Redesigning an antibody against an acyl-CoA thioesterase

The target was an acyl-CoA thioesterase from Actinomycetes, or possibly one domain of it. Its site spanned helices, strands and loops, mixing hydrophobic side chains with charged and polar ones.

Target sequence: MFVHRIRVRYSECDQQGVMFVGHYMFYYDVALTELWRAHVCRYQDMVEKGDDMMVAESRLRYVRSARFDDQVDIEIPIHHLGTTSVITRPVFRVDGQVITEGEVRHVFIDPAANSKKPIPDYVRTALSTIE

Starting antibody Fv: VH: QVQLVQSGAEVKKPGSSVKVSCKTSGGFFNNAAINWVRQAPGQGPEWMGRVVPVYGIINYAQKFQGRITITADKSTSTAYMELSSLTSEDTAIYYCARLRGPLPELGFVYWGQGTLVTVSS VL: QSVLTQPPSASGTPGQRVTISCSGSSSDIGLYGFNWYQHLPGTAPKLLMSSGDYRPSGVPARFSGSKSGTSASLAISGLRSEDEADYYCASLDLSRITDVFGGGTKLTVL

In silico complex, binder last:
């Protein structure tokens, strides 16, 4: 299972040291970029091949907020590999305890044609090896 | 293929507001992380804030908190940045800039042409 | 004060190799890579390098980048008069999911 760790900084928090909820999706995006780098390819290499992806749906459930200087572990299990879409179920943990969890659906696109496309074979193969 | 076209130059008096538009053509607007960056004479670029329509999220640099408002209109694929309580120190070229997609790795691949805002009395 | 420090100027003659440095002030700088931008007066900045060493399509091969720890370097080989510009390094800032820019280096081609 892929995990990426990010330390919460003051600029990400309100004056009480509580992380703004808007940053969880950005943390997910950073972690997903690192998942791609580790298992698929550099994201820019995928885009140069004419393959891209978009968030079609996202949902987060906040159990409690992270605080300044917490180390947030972001797990990104691959829940489903469809024909054109991938569903991930991110879990955010601090000290092993779940603080936020979600579900995000990406659809693969041809950016030149502005249309959906099947998950590229090299992506499907790479994501299939993550468990 | 993605183009960002900004509104024209403006001359403003101290204490007033300016609203700069950034229209996206080509590519997908909803997933765009539209960022606003300014560059004052003799200074490096300075990030001001962003809007991410697909997440419904807006973030502001702390320096501008309280005087900046960033919005997006999906029907026209246009983002807006409004800066209030202008001073001469706000004289700068204002850029909208965009990541390629939702993932942050590539930096600002697409830039608007810039909007000169001059604040003088 | 800039989190990223660049020399304010650099120079070289046509055909030479010039290197522009960028130093971060903390251990978190450069964790997700460094970006380089070229800025010519009257035009928008142009992304030259991403993630320290990746050259976007359309950028001449004589531009290259590297990183080590909290530092990055842009190199321009075969220097040309049209390379005279301002060069900015940037590093991803997680709090903004955006670049934080250095102060810039004015490159003069002699």
């Amino acid at each position: 299972m892929f995990v990426h760790r990010i330390r919460v900084r003051y600029s990400e928090c309100d004056q009480q040291g509580v992380m703004f909820v808007g940053h969880y999706m950005f943390y997910y995006d950073v972690a997903l970029t690192e998942l791609w780098r580790a298992h698929v390819c550099r994201y820019q290499d995928m885009v140069e091949k004419g393959d891209d992806m978009m968030v079609a749906e996202s949902r987060l459930r906040y159990v409690r907020s992270a605080r300044f200087d917490d180390q947030v572990d972001i797990e990104i299990p691959i829940h489903h590999l469809g024909t054109t879409s991938v569903i991930t179920r991110p879990v955010f943990r601090v000290d092993g305890q779940v603080i936020t969890e979600g579900e995000v659906r990406h659809v693969f696109i041809d950016p030149a044609a502005n249309s959906k496309k099947p998950i590229p074979d090299y992506v499907r193969t790479a994501l299939s090896t993550i468990e | 293929q993605v183009q960002l076209v900004q509104s024209g130059a403006e001359v403003k008096k101290p204490g007033s507001s300016v609203k700069v538009s950034c229209k996206t053509s080509g590519g997908f607007f909803n997933n765009a992380a539209i960022n606003w960056v300014r560059q004052a004479p003799g200074q490096g670029p300075e990030w001001m804030g962003r809007v991410v329509p697909v997440y419904g999220i807006i973030n502001y640099a702390q320096k501008f908190q309280g005087r900046i408002t960033i919005t997006a209109d999906k029907s026209t694929s246009t983002a807006y940045m409004e800066l209030s309580s202008l001073t001469s120190e706000d004289t700068a070229i204002y850029y909208c800039a965009r990541l390629r997609g939702p993932l942050p790795e590539l930096g600002f691949v697409y830039w608007g042409q810039g909007t000169l805002v001059t604040v003088s009395s | 004060q800039s989190v990223l420090t660049q020399p304010p100027s650099a120079s070289g003659t046509p055909g030479q190799r010039v290197t522009i440095s960028c130093s971060g002030s903390s251990s978190d700088i450069g964790l997700y890579g460094f970006n380089w931008y070229q800025h010519l007066p009257g035009t928008a900045p142009k992304l030259l390098m991403s993630s320290g060493d990746y050259r976007p399509s359309g950028v001449p091969a004589r531009f290259s980048g590297s990183k080590s720890g909290t530092s990055a370097s842009l190199a321009i080989s075969g220097l040309r008069s049209e390379d005279e510009a301002d060069y900015y390094c940037a590093s991803l800032d997680l709090s903004r999911i955006t670049d934080v820019f250095g102060g810039g280096t004015k490159l003069t081609v002699l």

Numbering runs sequentially along each chain. Antibody residues are marked VH or VL, and unmarked ones belong to the target. All structures were predicted, and every effect on binding was computed from those models rather than measured.

Round 1 tried VH L103M, and predicted binding was improved. This CDR-H3 leucine had rested against D29, L32, Y43 and M53. Methionine gave up D29, kept the others and reached T33 and W36, suggesting that a longer, more flexible side chain suited this largely hydrophobic patch. It became the running best.

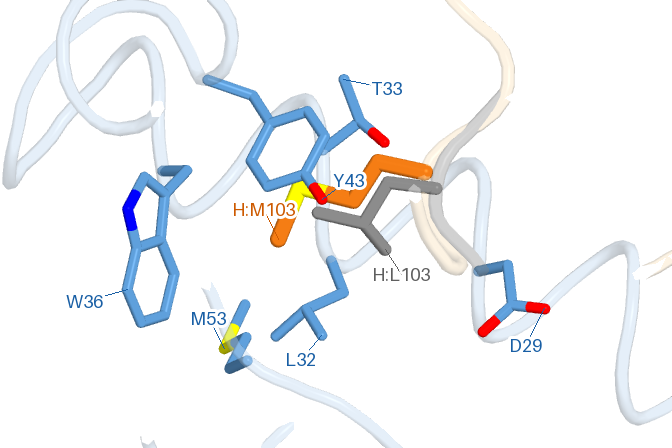
VH L103M near target L32, T33, W36, Y43 and M53, with the old side chain gray, the new one orange and target residues blue. Dashes in these pictures mark polar contacts in a single prediction; the description keeps to bonds found in a majority of the models.

Round 2 paired VH G101L+L106I, and computed binding went down sharply. In CDR-H3, VH G101 had only grazed Y43, while VH L106 lay against Y43 and Q44. The variant could not be placed reliably on the target and was dropped. The loop may have needed glycine's small size or disliked isoleucine's branching near the backbone.

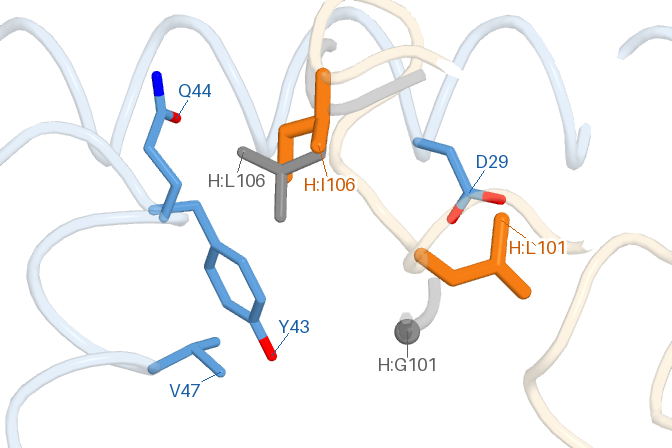
VH G101L+L106I beside target D29, Y43, Q44 and V47.

In round 3, VL G30N+S51N had a positive predicted effect. The CDR-L1 glycine had made no lasting contact, whereas asparagine reached R9. In CDR-L2, the serine's hydrogen bond to Q44 gave way to a faint contact with R37. VL Y32 also switched its hydrogen bond from H4 to E34, and CDR-L3 gained contacts with S11 and E12, so the benefit may have come from the light chain resettling. Both swaps were kept.

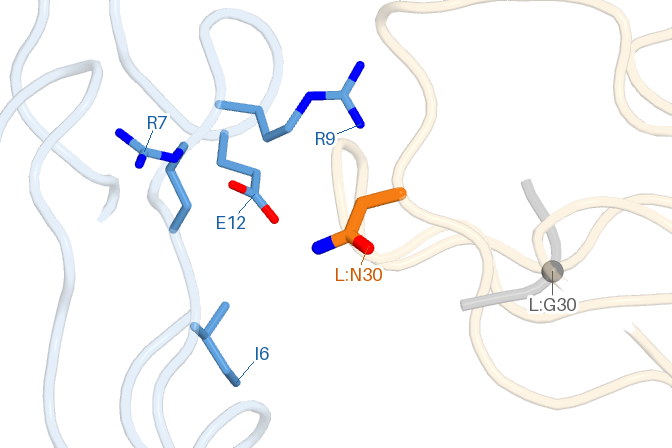
VL G30N near target I6, R7, R9 and E12, with the old binder laid onto the new pose.

Round 4 combined VH I57V+VL D28T, which was expected to reduce affinity greatly. The CDR-H2 isoleucine had just brushed G22 and M25, and the CDR-L1 aspartate had bonded to R9 through its own backbone. No dependable pose emerged. Those modest contacts did not explain so large a drop, and the running best stayed.

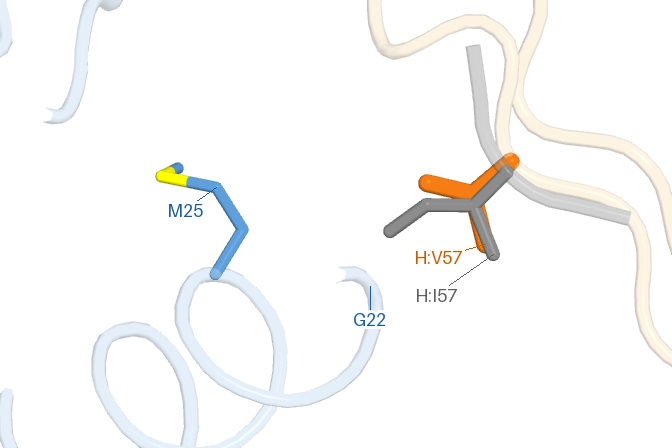
VH I57V next to target G22 and M25.

With VH V54L+VL Y54F, round 5 ranked far lower. The CDR-H2 valine had sat against V55, while the CDR-L2 tyrosine lay along R42 and Q44 and hydrogen-bonded to the Q44 backbone. The new complex was too uncertain to interpret. Losing the tyrosine hydroxyl or crowding V55 could each have been responsible, and neither swap was retained.

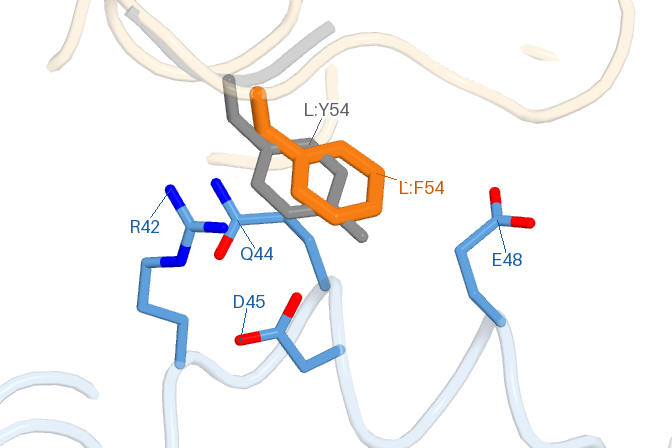
VL Y54F among target R42, Q44, D45 and E48.

Round 6 brought VH N31Y+E105F, and computed binding went up. The CDR-H3 glutamate had by then no stable partner, whereas phenylalanine covered D29, V30 and T33. A neutral ring plausibly suited that helix better than an acid near D29. In CDR-H1, tyrosine kept the asparagine's contact with M54 but lost its hydrogen bond to the V55 backbone. Elsewhere, VL D28 gained a backbone hydrogen bond with S11. The pair joined the running best.

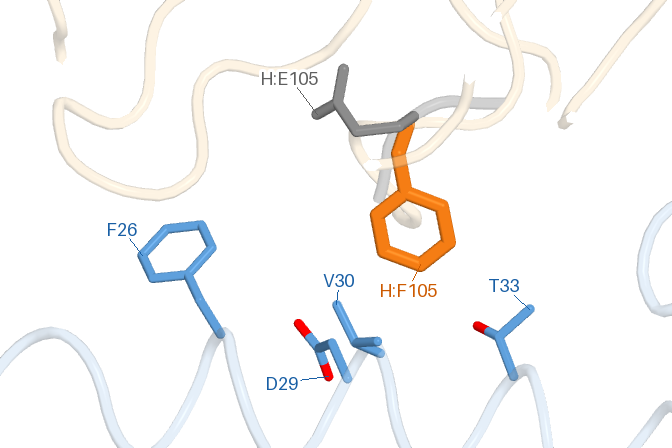
VH E105F facing target F26, D29, V30 and T33.

VH L99T+P102M followed in round 7 and was expected to enhance affinity. Neither leucine nor threonine at VH 99 engaged the target consistently. The proline had merely skimmed D52 and M53, but methionine lay against M54 and hydrogen-bonded through its backbone to Y43 and D52. Replacing proline frees a backbone NH, which may have helped CDR-H3 settle, although that swap was not tested alone. Both were carried forward.

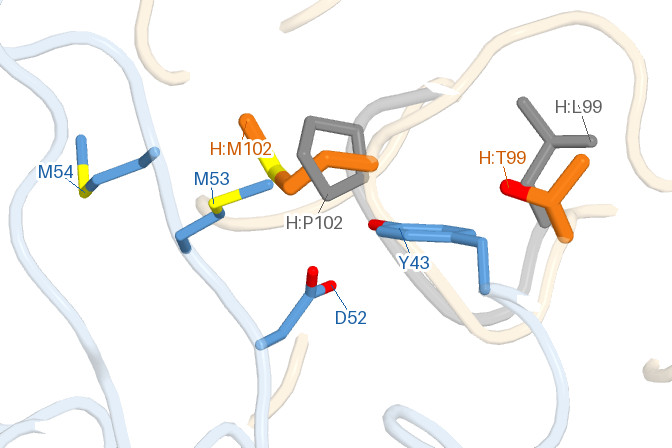
VH L99T+P102M near target Y43, D52, M53 and M54.

For round 8, VL N30D+S50Y, the predicted effect was strongly negative. VL N30 had come to hydrogen-bond with R9, E12 and the R7 backbone. Aspartate held none of these, perhaps because it cannot donate hydrogen bonds and would repel E12. At framework position VL 50, tyrosine traded the serine's bonding with Q44 for a bond to E48. The pose shifted, VL D28 let go of S11, and the pair was discarded.

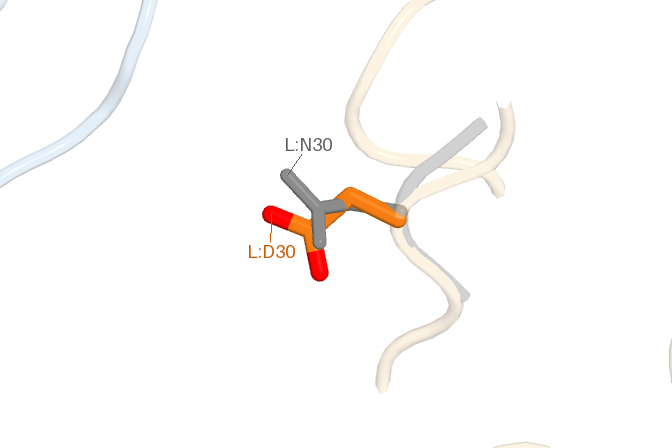
VL N30D, with the old binder laid onto the new pose and no target residue close enough to draw.

Round 9 tested VL Y54R alone, and predicted binding was greatly reduced. Tyrosine had spread across R42, Q44, D45 and E48, hydrogen-bonding to both acids. Arginine formed salt bridges with those acids, but lost Q44 and put a positive charge beside R42. This mixed-charge surface seemed to prefer a neutral ring with a polar tip, so tyrosine stayed.

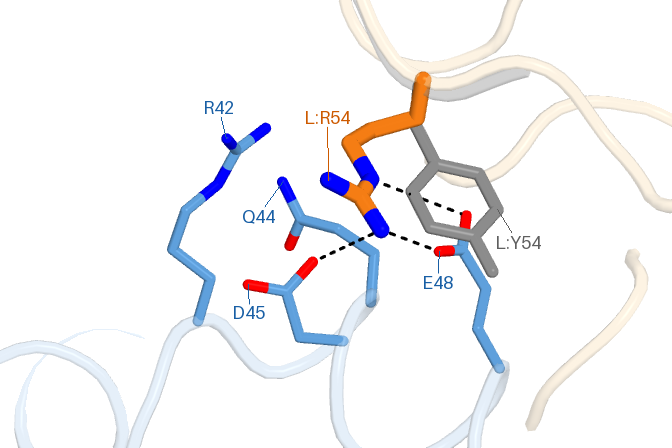
VL Y54R among target R42, Q44, D45 and E48, with the old binder laid onto the new pose.

Round 10, VH R100L+L106F, ranked higher. Leucine surrendered the arginine's salt bridge with E48 but kept V47 and added Q44. Phenylalanine at VH 106 retained Y43 and Q44 and extended to T33. Together, these CDR-H3 swaps suggested that wider nonpolar coverage was worth more here than an ion pair. They entered the running best.

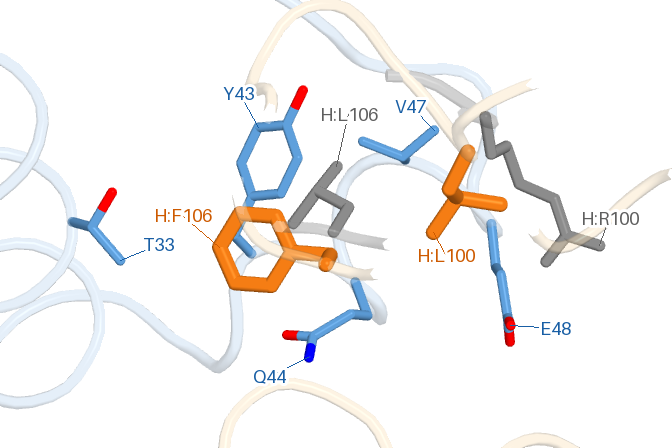
VH R100L+L106F against target T33, Y43, Q44, V47 and E48.

Computed binding went down in round 11, with VL S27V+S95Y. The CDR-L1 serine had lightly touched R9 and Y10, and valine made no regular contact. In CDR-L3, tyrosine still lay against S11 and E12 but lacked the serine's hydrogen bond to E12, a possible reason for the decline. Both serines were kept.

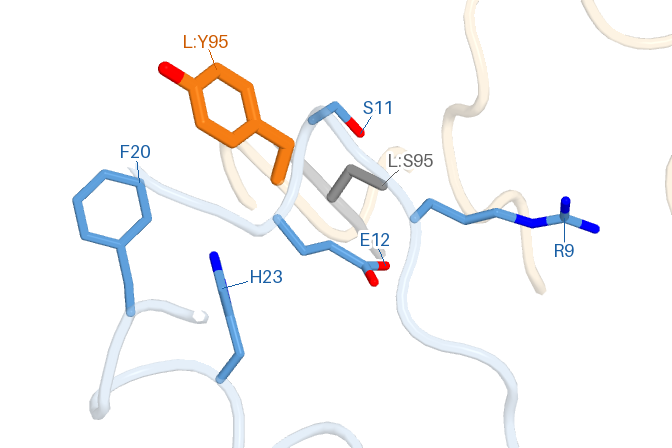
VL S95Y near target R9, S11, E12, F20 and H23.

In round 12, VL N30I+L94W ranked much lower. Isoleucine still touched R9 but could not reproduce the asparagine's hydrogen bonds to R7, R9, E12 and now Y27. In CDR-L3, tryptophan kept V30 and added F26, while the leucine's backbone bond to H23 disappeared. The extra hydrophobic surface apparently failed to make up for the lost polar contacts, and the running best stood.

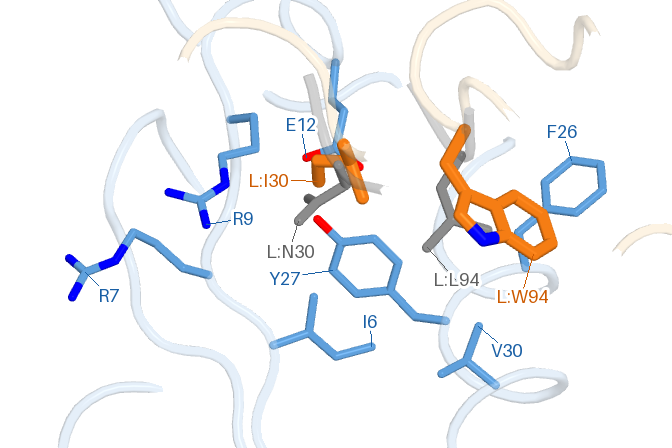
VL N30I+L94W near target R7, R9, E12, F26, Y27 and V30.

Round 13 used VL N30R+Y32N, and the predicted effect was heavily negative. Arginine preserved the bond to the R7 backbone and made a salt bridge with E12, but lost Y27 and brought like charge close to R9. VL Y32 had covered V30, T33 and E34 and hydrogen-bonded to E34, whereas the smaller asparagine scarcely reached V30. Either CDR-L1 swap could have hurt, and both were set aside.

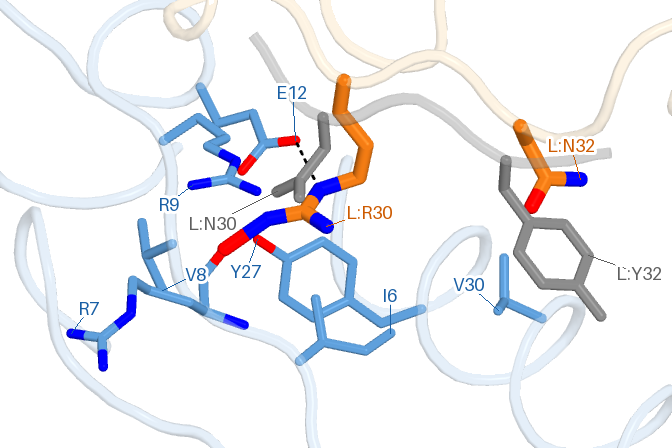
VL N30R+Y32N near target R7, R9, E12, Y27 and V30.

VH M102I+VL S95K, in round 14, was expected to reduce affinity substantially. Isoleucine reproduced the methionine's contacts with Y43, D52 and M54. Lysine bonded to the S11 backbone and reached H23 but, like tyrosine before it, lost the serine's bond to E12. Neighboring VL R96 also lost its bond to S11. The contacts pointed toward CDR-L3 without fully explaining the size of the drop, and the pair was not adopted.

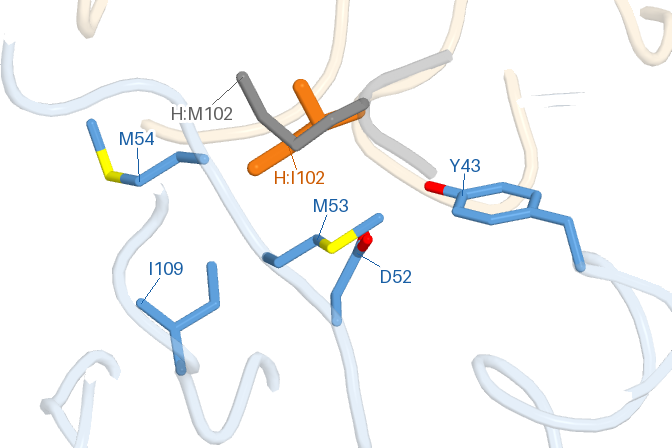
VH M102I beside target Y43, D52, M53, M54 and I109.

Round 15 made VL I29Y+Y32H, and predicted binding was reduced. VL 29 stayed on the fringe of R9 with either side chain. Histidine at VL 32 held V30 but lost T33 and the bond to E34, again hinting that tyrosine's reach mattered. The backbone bond between VL D28 and S11 vanished too, as it had in rounds 8, 12 and 13. The running best was unchanged.

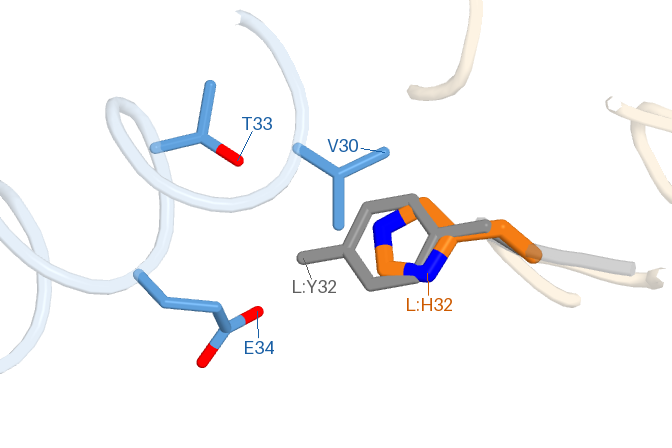
VL Y32H facing target V30, T33 and E34.

The best design overall came from round 10 and carried VH N31Y+L99T+R100L+P102M+L103M+E105F+L106F with VL G30N+S51N. It ranked far higher than the start, and its interface was predicted with confidence.

Final sequence: VH: QVQLVQSGAEVKKPGSSVKVSCKTSGGFFNYAAINWVRQAPGQGPEWMGRVVPVYGIINYAQKFQGRITITADKSTSTAYMELSSLTSEDTAIYYCARTLGMMPFFGFVYWGQGTLVTVSS VL: QSVLTQPPSASGTPGQRVTISCSGSSSDINLYGFNWYQHLPGTAPKLLMSNGDYRPSGVPARFSGSKSGTSASLAISGLRSEDEADYYCASLDLSRITDVFGGGTKLTVL

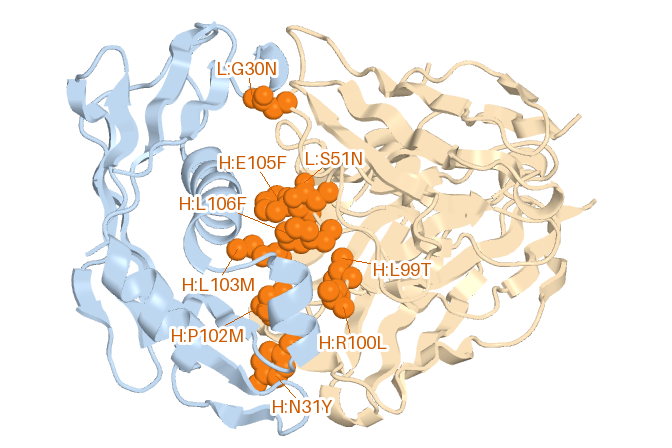
The final complex, with the target pale blue, the binder pale orange and side chains that differ from the start as orange spheres.

The predictions favored a hydrophobic CDR-H3: leucine at VH 100 against V47, methionines at VH 102 and 103 against M54, L32 and Y43, and phenylalanines at VH 105 and 106 against V30, T33 and Y43. Tyrosine at VH 31 extended the interface over M54, I109 and N114. On the light chain, they favored neutral hydrogen-bonding side chains: asparagine at VL 30 between R9 and E12, serine at VL 95 beside E12, and tyrosines at VL 32 and 54 reaching E34 and D45.

Only VH L103M and VL Y54R were tested singly, so the other preferences were less certain. Within that limit, the models argued against charged or purely hydrophobic residues at VL 30, smaller ones at VL 32, larger ones at VL 95, and a positive charge beside R42, even when it brought new salt bridges.